The target was small ribosomal subunit protein bS16 from unclassified Candidatus Omnitrophota.

Target sequence: MMLKIQLQKVGKSIKRKHHFRIAVAEARRARDSKAVEHIGYYDPSRQLLKIDIEKYNEWIKKGAQPTTTVHSLFKRYKKQLTNKNSEGEK

Starting minibinder sequence: PTAGERFRNLAMRMVKTDDEEEKNEILEQFVILYLEILESGNERVRKFGLKMLEFARDLSDMELEEREAFLEEFMRENGEGMEYLDEVLANQ

Modelled complex:
Amino acid sequence: MMLKIQLQKVGKSIKRKHHFRIAVAEARRARDSKAVEHIGYYDPSRQLLKIDIEKYNEWIKKGAQPTTTVHSLFKRYKKQLTNKNSEGEK
Amino acid sequence: PTAGERFRNLAMRMVKTDDEEEKNEILEQFVILYLEILESGNERVRKFGLKMLEFARDLSDMELEEREAFLEEFMRENGEGMEYLDEVLANQ
Repeated sequence: MMLKIQLQKVGKSIKRKHHFRIAVAEARRARDSKAVEHIGYYDPSRQLLKIDIEKYNEWIKKGAQPTTTVHSLFKRYKKQLTNKNSEGEK
Repeated sequence: PTAGERFRNLAMRMVKTDDEEEKNEILEQFVILYLEILESGNERVRKFGLKMLEFARDLSDMELEEREAFLEEFMRENGEGMEYLDEVLANQ
């Protein structure tokens, strides 16, 4: 059974705030695959990005396949953490 | 293809589909396009990219029969912004 790490939109919003969850879900023929676990969040309008790196890596080890978009977000998040640590040094 | 061409192609696919899985795949492609726009570092194109992404989310949520007109209005009103975006990304 193949697992994906993908973006899922969070409901409908009249206020134009359409947030995304980053979730692990089973790749099945059925279109209504439920998320196995939520591991992050992306809000482009507020430039908020959070990913649980340990869980992401654990799911990758278990064979989960990230979408191109999720992979790009992961790289961006790790870069943000590196810049944050550099700014806080001395 | 240019960012404008990619945007138009994604939007046309969104106009024609009722498949929720396909809509989600199209939305992810809008997000990757937005992330490419962010790489420019240009504030004007970043703001336009946000406008494009908000448009894509609204398009995915509206009734199928209203989507084509909504897209046509967006393209009519945002042609100059789209050309500027393409120019900036072409010079990277």

All structures and effects on binding described here were computed with a model, not measured.

## Candidate 1: S60N

The edit S60N, in binder helix 3, lowered predicted affinity. Serine and asparagine each made only glancing contact with target K9, so the contacts did not explain the loss. The starting design remained the parent sequence.

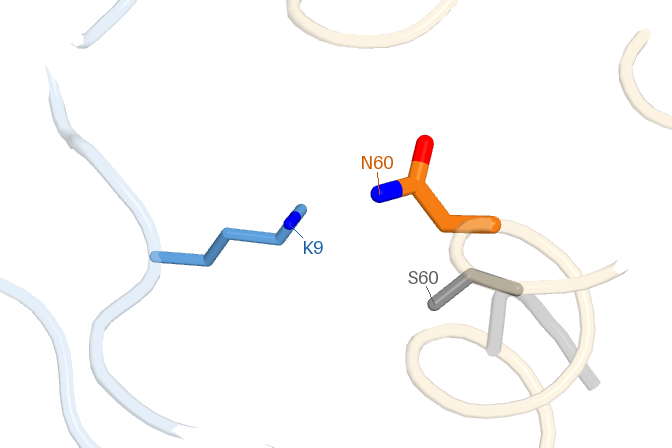
Binder edit S60N beside target K9, with the old side chain in gray, the new one in orange and the target residue in blue. In every panel, a dashed line is a polar contact in that particular model; the discussion ignores those that don't recur across predictions.

## Candidate 2: E28M

In helix 2, E28M was predicted to destabilize the complex severely. The glutamate had rested against target L7, T67 and T69, hydrogen bonding to the L7 backbone, to T67 and, through its own backbone, to T69. With methionine, the binder could not be placed reliably, suggesting that this polar patch needed more than a hydrophobic chain of similar length.

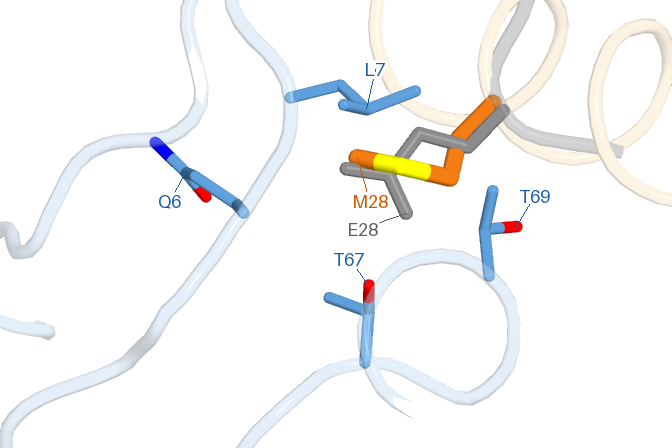
E28M laid onto the pose of the parent sequence, with target Q6, L7, T67 and T69.

## Candidate 3: E28D

Shortening the same side chain with E28D gave higher predicted affinity. Aspartate gave up the contacts with target L7 and T67, kept those with T69 and formed a salt bridge with target R31. Elsewhere, binder R57 gained a hydrogen bond to the target H19 backbone and binder D58 to target H18, while binder N24, V31 and Y34 lost contact with target L7, Y42 and P44, respectively. The shorter acid may have let the helices settle more favorably. E28D entered the parent sequence.

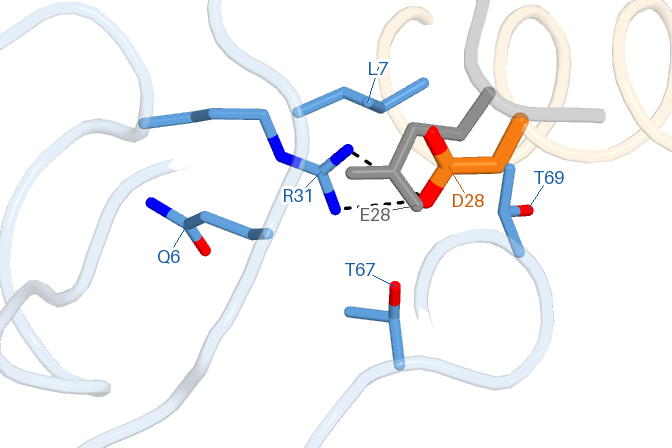
E28D among target Q6, L7, R31, T67 and T69.

## Candidate 4: L50Y and R57L

Together, L50Y and R57L in helix 3 were computed to be unfavorable. Tyrosine lay against target P44 and S45, as leucine had. Binder R57 had touched target K9 and H18 and hydrogen bonded to the backbone of V10 and H19, whereas leucine simply rested on target H18 and F20. Binder L27 also lost contact with target K9. The missing hydrogen bonds may have mattered, but the effects of the two edits could not be separated.

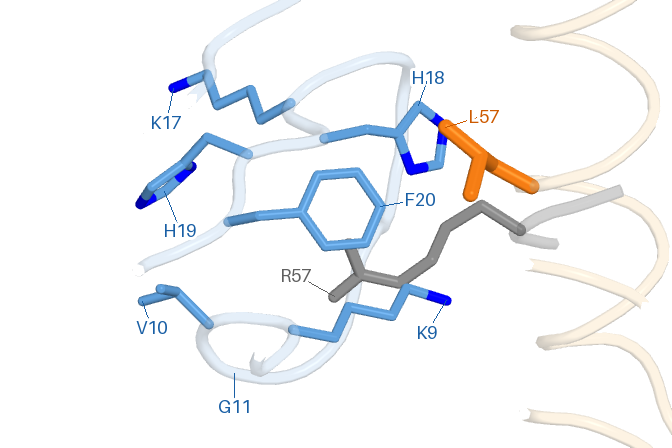
R57L with nearby target residues, including K9, V10, H18, H19 and F20.

## Candidate 5: R57Y

With R57Y alone, predicted affinity was much lower. Tyrosine touched target K9, H18 and F20 but did not replace arginine's hydrogen bonds to the target backbone. Binder L27 also parted from target K9, and binder V31 from target F20. The rigid ring may have crowded a surface that helix 2 also used.

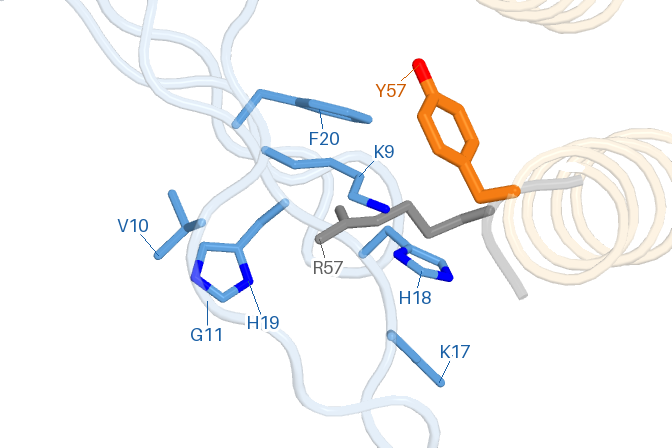
R57Y near target K9, V10, H18, H19 and F20.

## Candidate 6: R57E

The charge reversal R57E was expected to reduce affinity sharply. It removed a positive charge close to target K9, but glutamate lay against K9, H18 and F20 without forming a salt bridge or keeping the backbone hydrogen bonds. Binder D28 gained a hydrogen bond to target T67, while binder N24 and D28 lost target R31 and binder L38 lost target R76. A plausible cost was shielding an unpaired carboxylate from water.

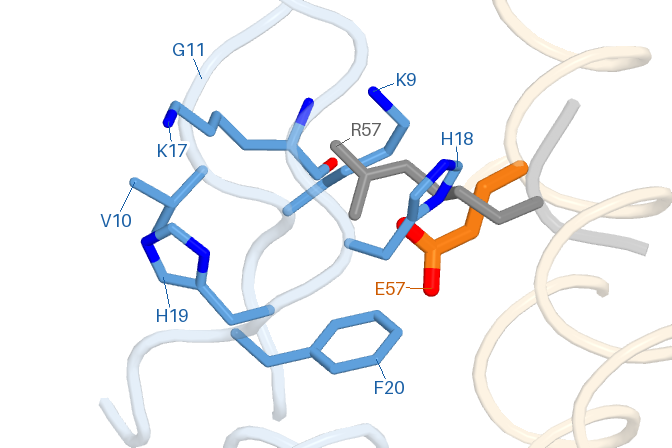
R57E alongside target K9, V10, H18, H19 and F20.

## Candidate 7: D28S

Back in helix 2, D28S was computed to be strongly unfavorable. Serine kept the packing and backbone hydrogen bond with target T69 but lost the salt bridge to target R31, which also separated from binder N24. New contacts from binder V31, Y34 and L35 to target Y42, P44 and R76, respectively, did not compensate. This suggested that aspartate's value lay in its carboxylate as well as its small size.

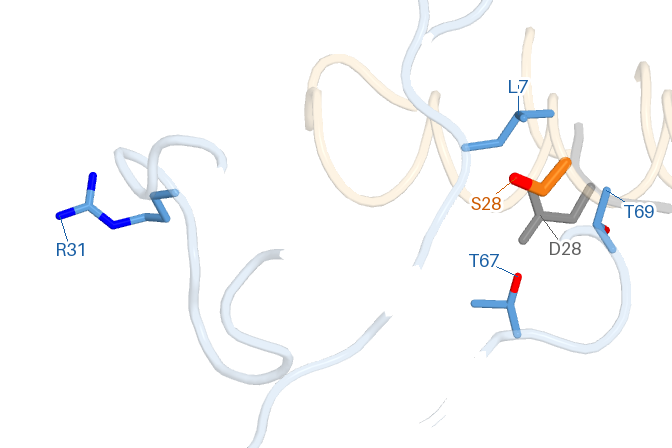
D28S with target L7, R31, T67 and T69.

## Candidate 8: R57M

R57M in helix 3 was predicted to stabilize the complex. Methionine gave up arginine's hydrogen bonds to the target backbone, but nestled against target K9, H18 and F20 without placing a like charge beside K9. Binder D28 gained hydrogen bonds to target T67 and T69, and binder V31 regained target Y42. Since tyrosine and glutamate had touched the same residues, methionine's advantage probably came from being both flexible and nonpolar. The parent sequence now carried E28D and R57M.

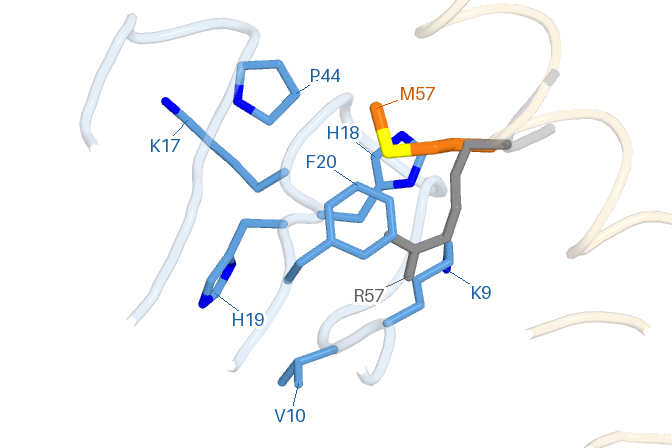
R57M surrounded by target residues including K9, H18, H19, F20 and P44.

## Candidate 9: D58Y

At the next position in helix 3, D58Y led to lower predicted affinity. Aspartate had only grazed target H18, while tyrosine leaned on both S13 and H18, and binder I32 picked up target T68. However, binder D28 lost a hydrogen bond to target T69 and binder V31 lost target Y42. The added contact at the target's loop may have come at the expense of the fit of helix 2.

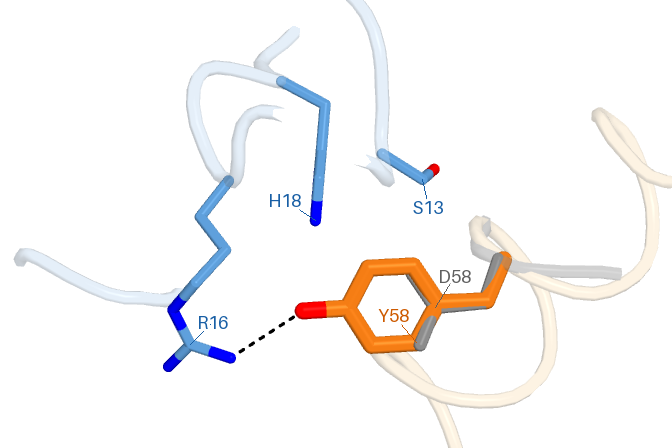
D58Y next to target S13, R16 and H18.

## Candidate 10: L50T and M57T

The helix 3 pair L50T and M57T was expected to reduce affinity greatly. In the parent sequence, L50 had covered target P44 and S45, and M57 had covered target K9, H18 and F20. No dependable binding arrangement emerged for the candidate. Threonine's short, polar, beta-branched side chain could have weakened both the packing and the helix, although neither edit was tested alone.

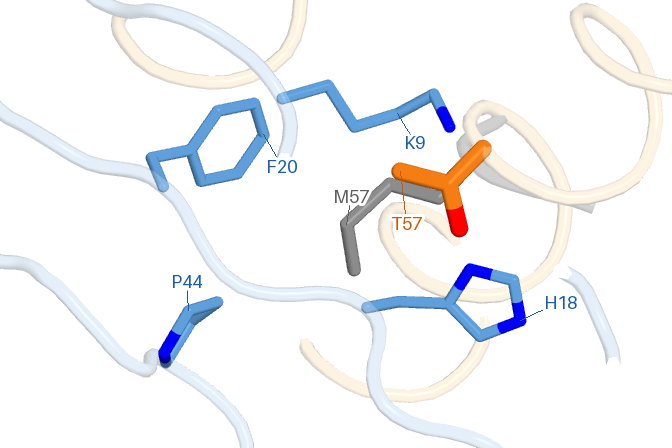
M57T with target K9, H18, F20 and P44.

## Candidate 11: D61N

D61N, late in helix 3, left predicted affinity essentially unchanged. The salt bridge with target K9 became a hydrogen bond, and asparagine also touched target K12. Binder I32 gained target T68, while binder D28 lost hydrogen bonds to target T67 and T69 and binder V31 lost target Y42. A neutral polar partner for K9 appeared adequate, but the parent sequence kept D61.

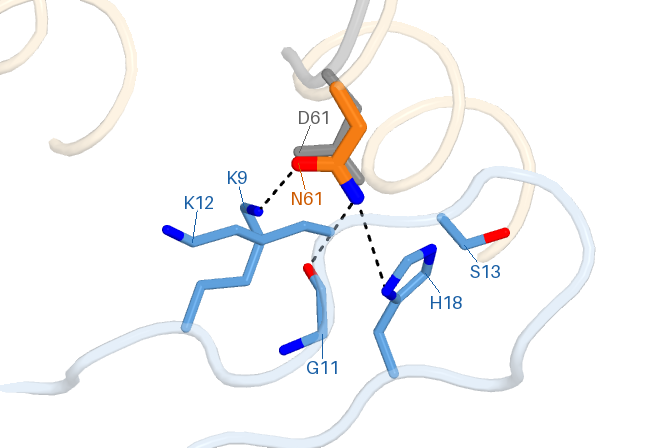
D61N near target K9, G11, K12, S13 and H18.

## Candidate 12: V31W

In the middle of helix 2, V31W was predicted to destabilize the complex markedly. Valine had sat among target L7, F20, Y42 and T69, a largely hydrophobic pocket. With tryptophan, the binder's placement became uncertain. The indole was most likely too large for the space that valine filled.

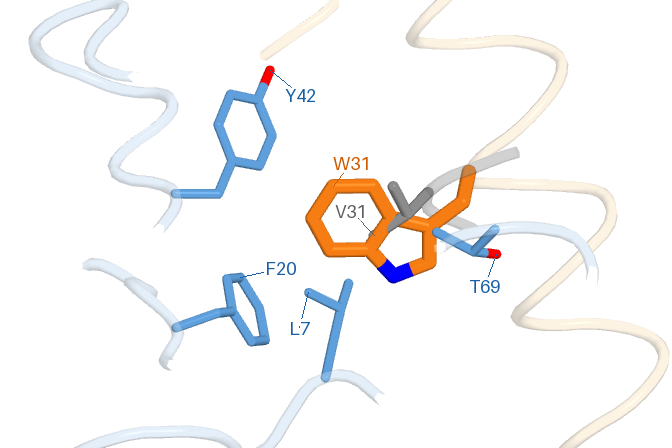
V31W among target L7, F20, Y42 and T69.

## Candidate 13: L27G

Removing a helix 2 side chain with L27G made predicted affinity far lower. Leucine had lain along target K9, whereas glycine made no persistent contact. Binder D28 lost hydrogen bonds to target T67 and T69, V31 lost target Y42, and I32 gained target T68. Those same shifts had accompanied D61N at no evident cost, so the lost leucine packing and glycine's tendency to loosen helices were likelier causes.

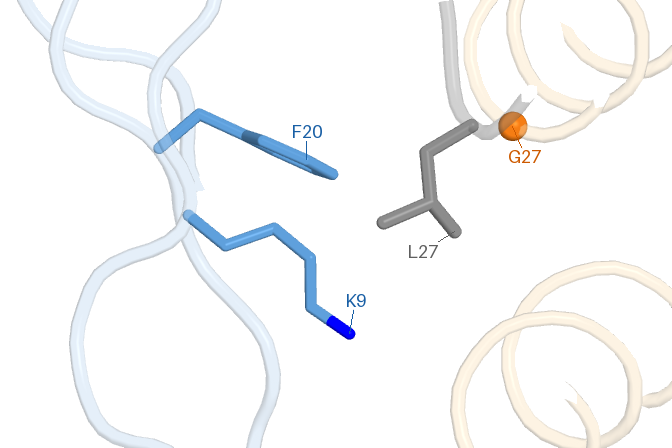
L27G beside target K9 and F20.

## Candidate 14: D28K

Reversing the neighboring charge with D28K was computed to be highly unfavorable. Aspartate had hydrogen bonded to target T67 and T69, and the lysine candidate gave no trustworthy docked structure. Lysine could not accept hydrogen bonds as the carboxylate did, and may have been repelled by target R31. Along with the methionine and serine results, this pointed to a need for an acid here.

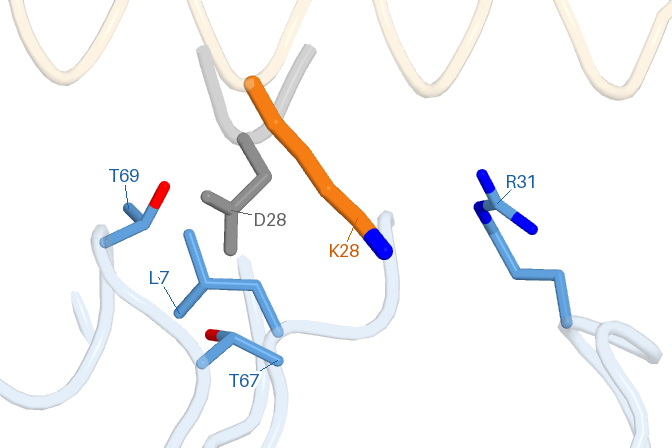
D28K near target L7, R31, T67 and T69.

## Candidate 15: V31F and M57Q

Combining V31F in helix 2 with M57Q in helix 3 gave much lower predicted affinity. Both original side chains had touched target F20, and the new contacts could not be assigned with confidence. Phenylalanine may have overfilled the valine pocket, or glutamine may have been too polar for the methionine site. Either edit, or both, could have been responsible.

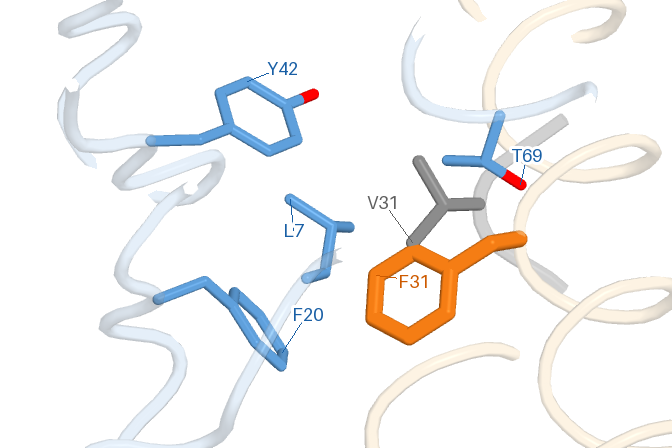
V31F with target L7, F20, Y42 and T69.

## Candidate 16: L64M

L64M in helix 4 was computed to be roughly neutral. Neither leucine nor methionine stayed in contact with the target, consistent with a conservative exchange outside the interface. The edit was not carried forward.

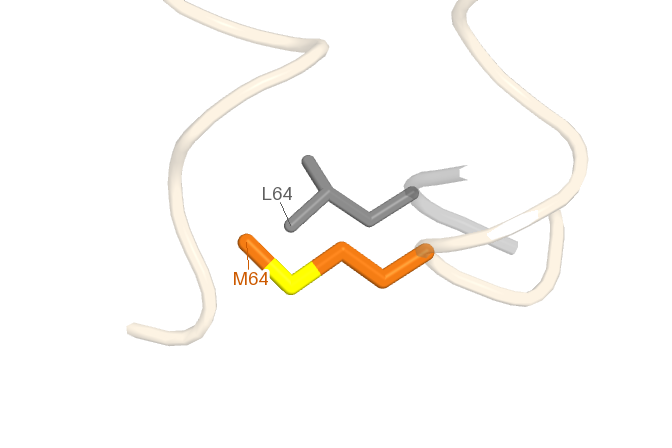
L64M, with no target residue close enough to be drawn.

## Candidate 17: L35W

The helix 2 edit L35W was expected to reduce affinity. Leucine had rested on target L73 and R76. Tryptophan kept these, reached target Y42, T69 and S72, and hydrogen bonded to Y42, while binder D58 gained a hydrogen bond to target S13. In exchange, binder V31 lost target Y42, and the hydrogen bonds from binder D28 to target T67 and binder E54 to target S45 disappeared. The larger ring seemed to displace interactions worth more than those it added.

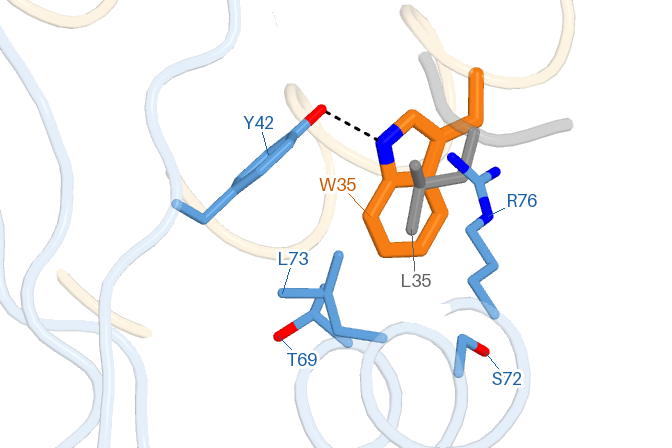
L35W alongside target Y42, T69, S72, L73 and R76.

## Candidate 18: I32A and E39D

I32A and E39D, both in helix 2, were together expected to enhance affinity. Isoleucine had pressed against target T69, which alanine only brushed, and aspartate preserved glutamate's salt bridge with target R76. Binder N24 gained a hydrogen bond to the target K9 backbone, and binder D28 settled against target T67. The smaller side chains may have let helix 2 seat more closely, though neither edit could be credited alone. Both were kept.

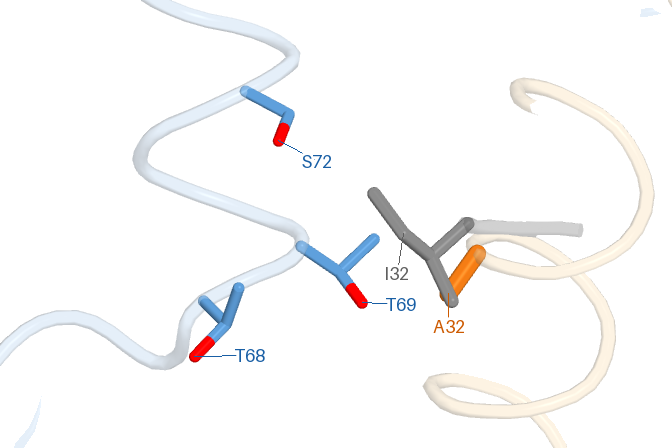
I32A next to target T68, T69 and S72.

## The resulting design

Candidate 18 was the best overall, carrying E28D, I32A, E39D and R57M. Its predicted affinity was far higher than that of the starting design, and its interface was modelled with confidence.

Final sequence: PTAGERFRNLAMRMVKTDDEEEKNEILDQFVALYLEILDSGNERVRKFGLKMLEFAMDLSDMELEEREAFLEEFMRENGEGMEYLDEVLANQ

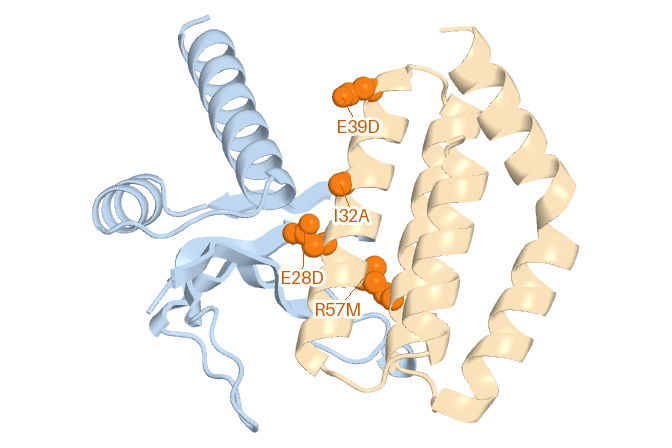
The whole final complex, with the target in pale blue, the binder in pale orange and the side chains that differ from the start as orange spheres.

## What the predictions favored

Binder helices 2 and 3 carried the interface. On helix 2, the predictions favored an acid at position 28, facing target T67 and T69, with aspartate ahead of glutamate and methionine, serine and lysine far behind. They also favored a compact hydrophobic residue, valine, at position 31 in the pocket of target L7, F20, Y42 and T69. Leucine was preferred to glycine at position 27, against target K9 and F20, and to tryptophan at position 35, against target L73 and R76. Binder A32 and D39 were supported only as a pair, with the acid bridging to target R76.

On helix 3, the predictions favored a flexible, nonpolar side chain at position 57, against target K9, H18 and F20. Methionine surpassed arginine there, while tyrosine and glutamate fell well short. Position 61 accepted either aspartate or asparagine as a partner for target K9. Binder L50 and L53 covered target P44, but L50 was changed only alongside other edits and L53 was never varied.

The predictions argued against large aromatic side chains at binder positions 31, 35, 57 and 58, even where they reached more of the target. They favored modestly sized residues that left the polar contacts of binder D28 and the packing of binder L27, V31 and M57 intact.